Biochemist: A glutamate on one helix of this target sits among tyrosines and lysines. What is the protein, and what binds it?

Structural biologist: It is the bacterial sulfurtransferase TusE, and the candidate binder is a nanobody. Every structure and binding outcome here is computed, not measured.

Biochemist: The target sequence is: MAQLKVGDFSLDLDEDGFIQQPEKWDKNVALALAETEGVNELSEKHWKLVNYLREYYQKFGVAPMIRKVCKDTNMKLNEIYELFPSGPAKGACKVAGLPKPTGCV

The starting nanobody is: QVQLQESGGGLVEAGGSLRLSCLGSGLISSLSSVGWFRQAPGKEREFVASIGLFLDSTNYADSVKGRFTISRDNAKNTVYLQMSSLKPEDTAVYYCAGERFTGSYVWGQGTQVTVSS

How do they meet?

Structural biologist: Numbering each chain sequentially, that glutamate is the target's E55. It hydrogen-bonds to the binder's CDR2 backbone from F54 through S57. In CDR3, the binder's F101 lies against target E44, W47, K48 and N51.

Biochemist: The first trial changes the binder with F54Y and F101W. If I only pay for improvements, does it qualify?

Structural biologist: It doesn't; predicted binding drops sharply. Binder F54 starts against target K48, N51 and Y52. Both substitutions keep an aromatic ring while adding bulk and a polar group, yet no reliable complex emerges, so I can't blame either individually.

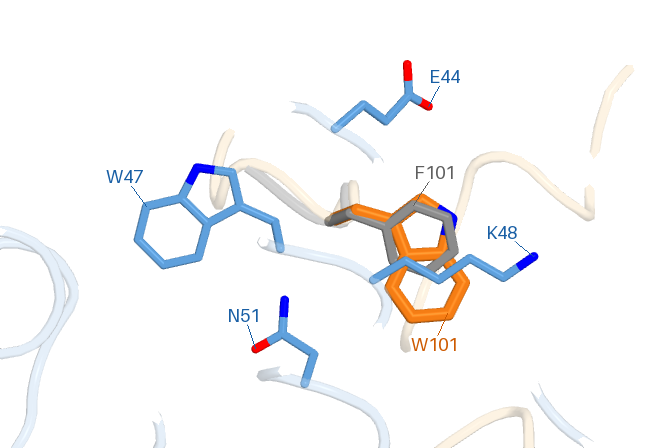
F101W beside target E44, W47, K48 and N51, with the old side chain gray, the new one orange and target residues blue. Throughout, dashed lines are the polar contacts of just the one model drawn; the text follows the consensus of the predictions, so the two can differ.

Biochemist: Is S57Y with F101R an improvement on the best design so far?

Structural biologist: No, it's a large predicted step backward. Binder Y57 gives up serine's side-chain hydrogen bond to target E55 but reaches Q58. Binder R101 retains only target W47 and K48, and hydrogen bonds from binder N59 to target Q58 and binder T102 to target K27 disappear. A positive charge beside K48 may be unfavorable.

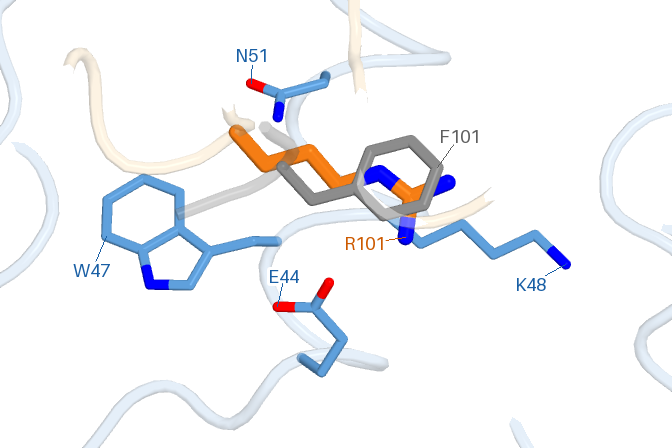
F101R with target E44, W47, K48 and N51.

Biochemist: Does F54Y with D56M strengthen the hold?

Structural biologist: No, predicted binding gets much weaker. Binder D56 bonds to target E55 through its backbone, which methionine could also do, but the variant can't be placed with confidence. F54Y recurs, casting suspicion on its hydroxyl without isolating it.

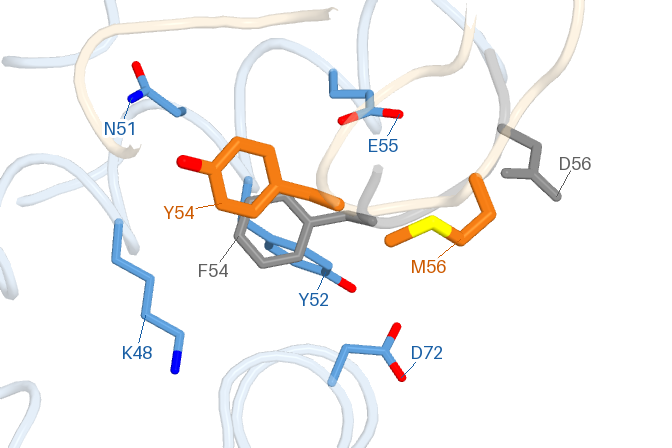
F54Y and D56M with target K48, N51, Y52, E55 and D72.

Biochemist: Give me a call on G52P with L53Q: keep, cut or indifferent?

Structural biologist: Cut; binding is expected to worsen greatly. Both original binder residues only graze target E55, and the variant has no dependable placement. Replacing flexible glycine with rigid proline might distort the loop that presents its backbone to E55.

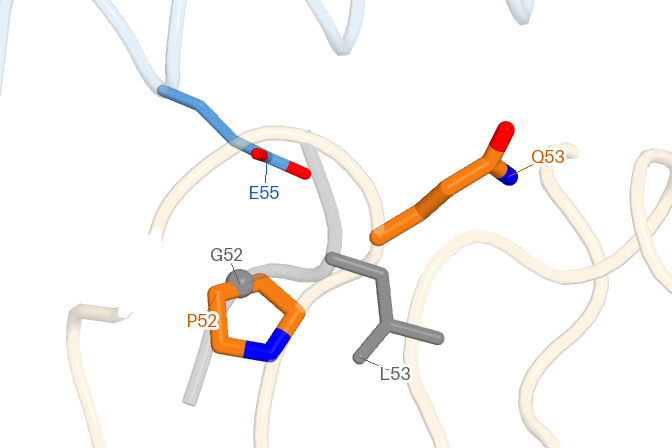
G52P and L53Q near target E55.

Biochemist: Does L53V with L55F disrupt the association?

Structural biologist: No, predicted association is about unchanged. Binder V53 remains peripheral. Binder F55 keeps leucine's contacts with target Y52, E55 and Y56 and spreads onto K59 and F60, but loses the backbone hydrogen bond to K59. Binder F54 also leaves target N51. Gains and losses may cancel, and the starting design stays.

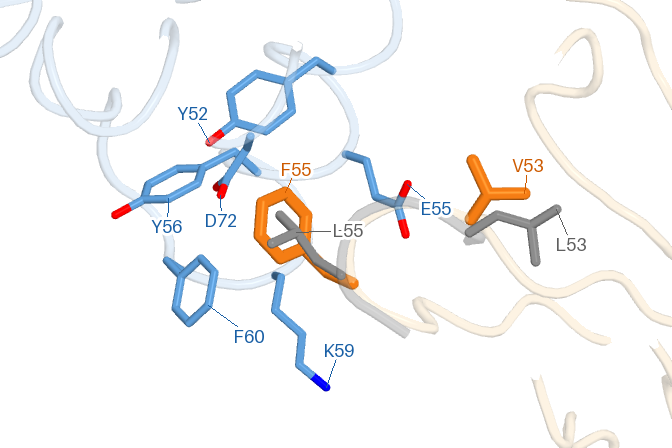
L55F and L53V with target Y52, E55, Y56, K59 and F60.

Biochemist: Could S32L with L55K boost affinity?

Structural biologist: No, it likely reduces affinity severely, and the modelled arrangement is uncertain. Binder S32, in CDR1, originally touches target N51, where leucine could be crowded. Lysine at binder position 55 would bring charge to the target's tyrosines and close to its K59.

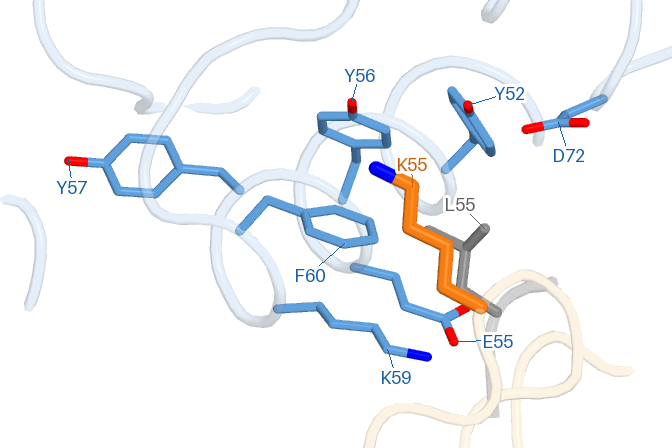
L55K, laid onto the earlier design's pose, with target Y52, E55, Y56, K59 and F60.

Biochemist: Would F54V with F101L earn a place in my budget?

Structural biologist: It wouldn't; computed binding falls steeply, with no trustworthy complex. Both binder rings become smaller aliphatic groups. Hydrophobicity alone may be insufficient where broad, flat faces lie against target W47, Y52 and the carbon chain of K48.

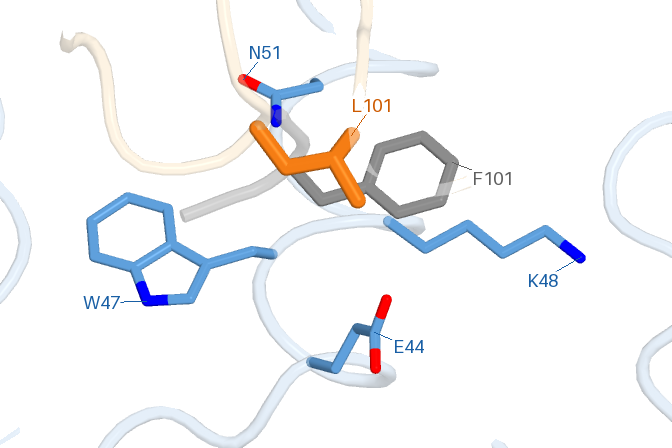
F101L with target E44, W47, K48 and N51.

Biochemist: Is L53F with F54W an improvement?

Structural biologist: Yes, a predicted improvement, and both carry forward in the best design so far. Binder F53 still only brushes target E55. Binder W54 keeps phenylalanine's contacts, extends to target T73 and hydrogen-bonds to the backbone of target K48, something an indole NH can do and a phenyl ring cannot. That suggests W54 matters more, though the substitutions aren't separated.

Elsewhere, the binder's S29 gains a backbone hydrogen bond to target K48, and its L55 settles against target K59. Binder S32 leaves target N51, while binder F101 and T102 lose backbone hydrogen bonds to target N51 and K27, respectively.

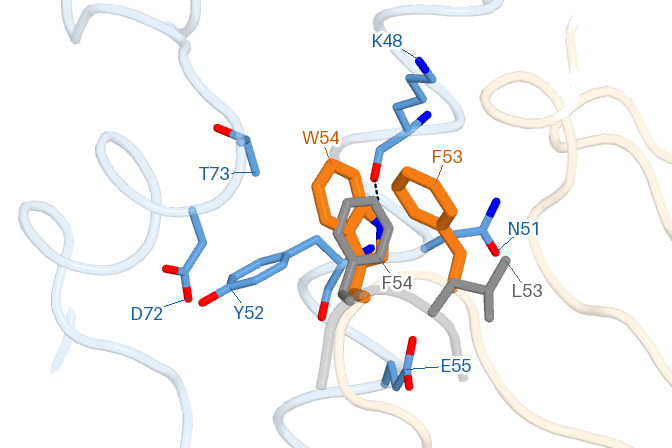
F54W and L53F with target K48, N51, Y52, E55, D72 and T73.

Biochemist: Does W54F with S57N tighten the grip?

Structural biologist: No, the predicted grip is far weaker. Binder F54 still reaches target T73 but loses N51 and the bond to K48's backbone; binder S29 loses its K48 bond too. Binder N57 trades serine's hydrogen bonds for one to target E55's backbone. Either substitution could be costly.

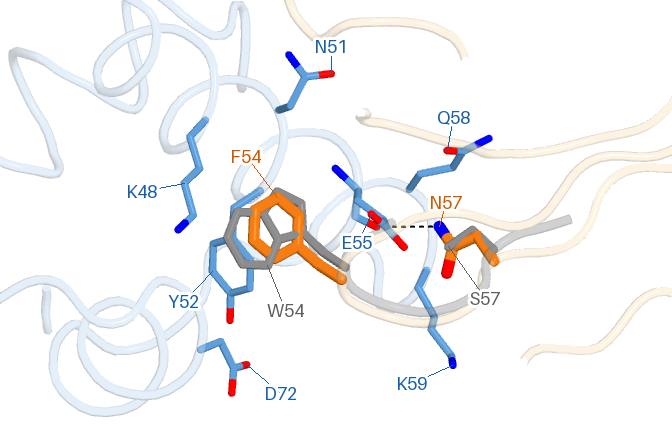
W54F and S57N with target K48, N51, Y52, E55, Q58 and K59.

Biochemist: What's your call on L55I with F101D?

Structural biologist: Cut; predicted binding is much worse, and the binder has no convincing position. Isoleucine branches near the backbone, which might disturb binder L55's hydrogen bonds to target E55 and K59. Aspartate replaces the binder ring covering target W47 with a small charged group, probably a poor match despite nearby K48.

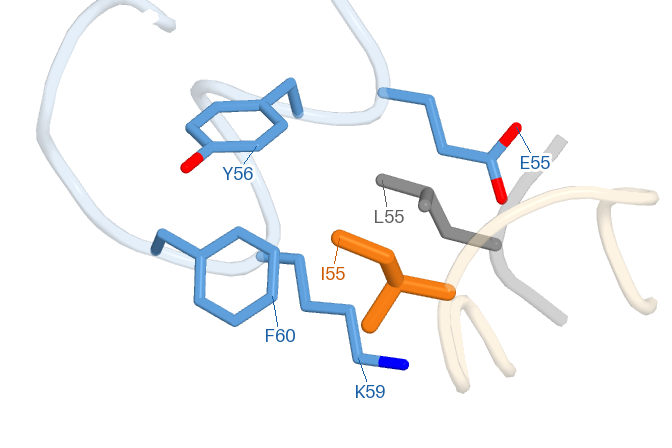
L55I, laid onto the earlier design's pose, with target E55, Y56, K59 and F60.

Biochemist: Does S57Y with G103Y disrupt the association?

Structural biologist: No, it is predicted to promote association, and both join the best design so far. Binder G103 scarcely reaches target K27, whereas Y103 lies against W25, K27 and W47, offering a ring to tryptophans and a lysine chain. Binder Y57 loses serine's side-chain bond to target E55, keeps the backbone bond and covers Q58 and K59. Binder F53 gains a backbone bond to target E55, while binder S29 loses its bond to target K48.

Y57 touches the same residues in the F101R variant, which points toward arginine as the problem there, although the backgrounds differ.

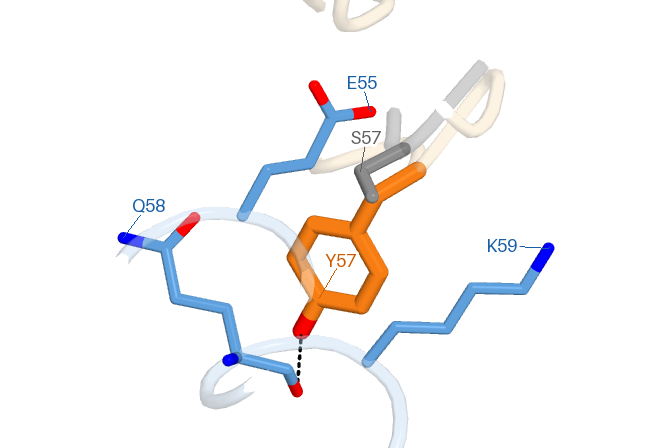
S57Y with target E55, Q58 and K59.

Biochemist: Could W54F with Y57N raise affinity?

Structural biologist: No, it likely lowers affinity substantially. Binder F54 lacks tryptophan's hydrogen bonds to target N51 and the K48 backbone, and binder F53 loses its bond to target E55. Binder N57 adds hydrogen bonds to target Q58 and E55's backbone, but these apparently can't make up for the lost aromatic surface and bonds.

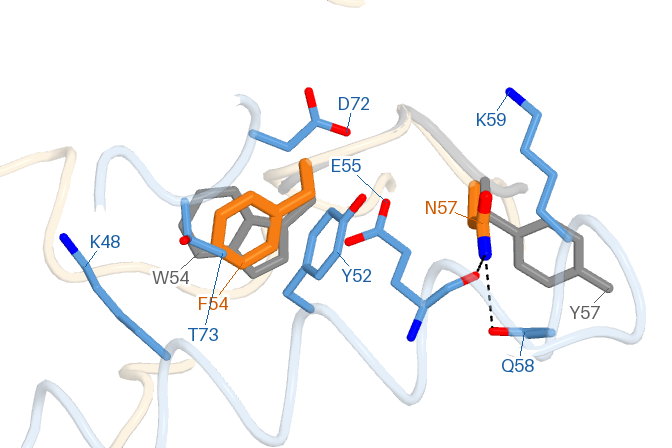
W54F and Y57N with target K48, Y52, E55, Q58, K59 and T73.

Biochemist: Is F101L with Y103N worth paying for?

Structural biologist: It isn't; predicted binding goes far down, leaving no credible complex. Binder F101 and Y103 both touch target W47, so this removes the CDR3 rings around that tryptophan together. Leucine and asparagine probably cover it less well.

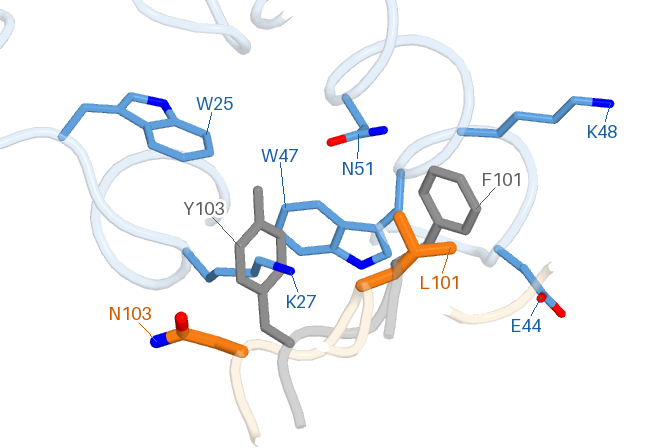
F101L and Y103N with target W25, K27, E44, W47, K48 and N51.

Biochemist: Does F53K with W54H improve on the best design so far?

Structural biologist: No, it's a major predicted setback, with no secure placement. Histidine can hydrogen-bond, but may be too small to span target K48, Y52 and T73 as binder W54 does. Binder F53 meets target E55 through its backbone, so a lysine there has no assured salt bridge.

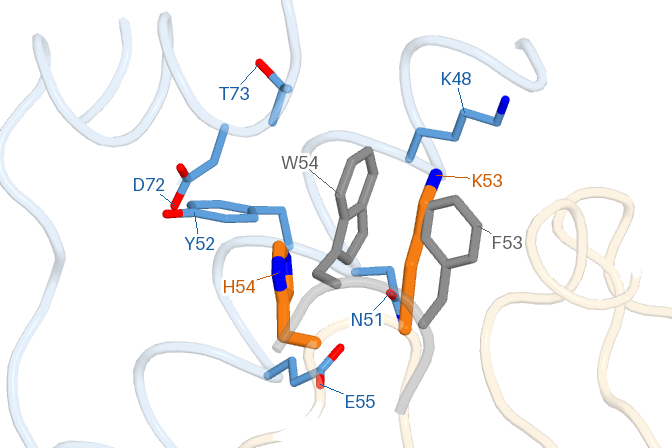
W54H and F53K, laid onto the earlier design's pose, with target K48, N51, Y52, E55 and T73.

Biochemist: Does S29P with W54L strengthen the hold?

Structural biologist: No, it is computed to weaken greatly, and the geometry is unresolved. Binder S29 now only skims target K48, though proline could reshape CDR1. Leucine lacks the ring and side-chain NH that binder W54 offers the target.

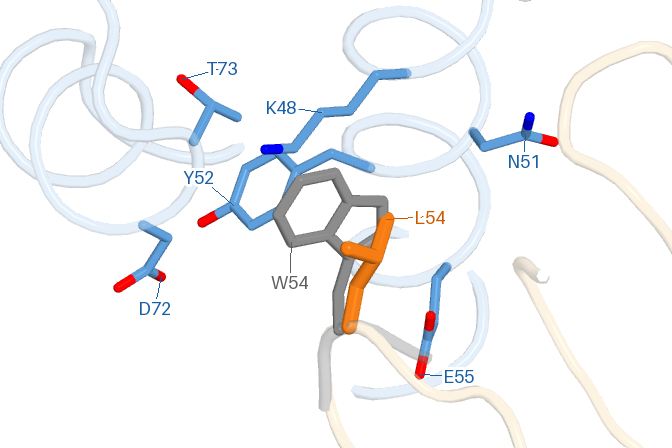
W54L with target K48, N51, Y52, E55, D72 and T73.

Biochemist: Keep, cut or indifferent on D56W with Y103H?

Structural biologist: Cut; expected binding is far poorer, without a reliable structure to explain it. Tryptophan might crowd the binder loop where D56 bonds to target E55. Histidine would offer target W25, K27 and W47 a smaller, more polar ring than binder Y103.

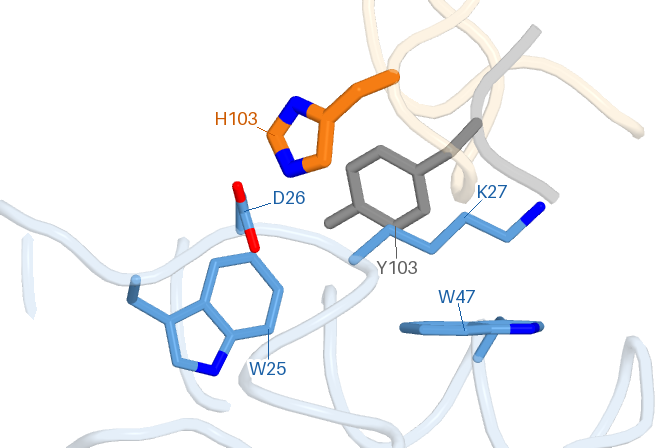
Y103H, laid onto the earlier design's pose, with target W25, D26, K27 and W47.

Biochemist: Does W54L with Y57N disrupt the association?

Structural biologist: Yes, the predicted disruption is severe. The binder gives up its rings against target Y52 and K59. Asparagine at 57 still allows a modelled complex alongside binder F54, but alongside leucine nothing dependable emerges, hinting that position 54 needs a ring.

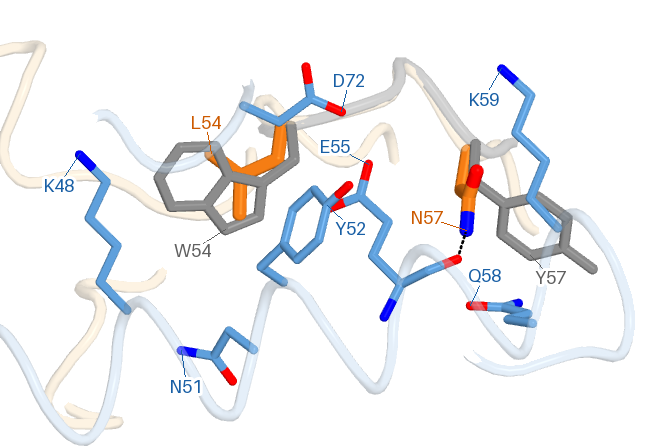
W54L and Y57N with target K48, N51, Y52, E55, Q58 and K59.

Biochemist: Could W54L with Y103G boost affinity?

Structural biologist: No, it likely cuts affinity heavily, and no arrangement is convincing. Glycine removes the binder side chain covering target W25, K27 and W47. Earlier designs dock with G103, so leucine at binder position 54 is the likelier reason this one doesn't.

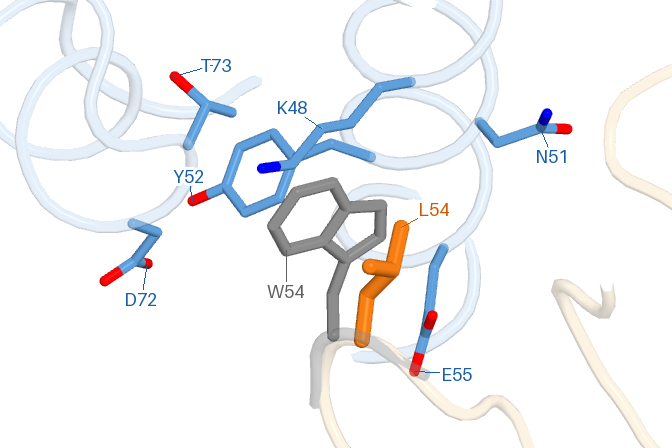
W54L with target K48, N51, Y52, E55, D72 and T73.

Biochemist: Which design is best overall?

Structural biologist: The one carrying L53F, F54W, S57Y and G103Y. Its predicted binding is far better than the start's, and its interface is modelled confidently.

Its sequence is: QVQLQESGGGLVEAGGSLRLSCLGSGLISSLSSVGWFRQAPGKEREFVASIGFWLDYTNYADSVKGRFTISRDNAKNTVYLQMSSLKPEDTAVYYCAGERFTYSYVWGQGTQVTVSS

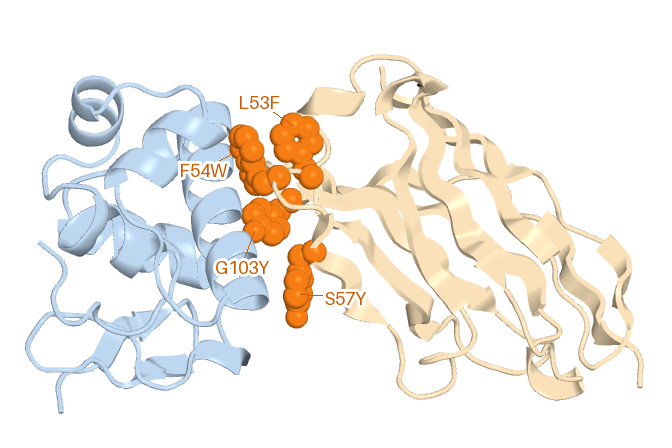
The final complex, with the target pale blue, the binder pale orange and side chains that differ from the start as orange spheres.

Biochemist: So what does this target want from a binder?

Structural biologist: The predictions favor a CDR2 backbone that hydrogen-bonds to target E55 from binder positions 53 through 57, surrounded by aromatic side chains. They favor tryptophan at 54, covering target K48, N51, Y52 and T73 while hydrogen-bonding, and tyrosine at 57 along target Q58 and K59. Binder position 55 suits leucine or phenylalanine beside target Y56. In CDR3, they favor F101 and Y103 around target W47, with Y103 reaching W25 and K27.

They disfavor shrinking those rings, tyrosine at binder position 54, charge at 55 or 101, and proline at 52. Because every substitution comes paired with another, these preferences remain inferences about individual positions.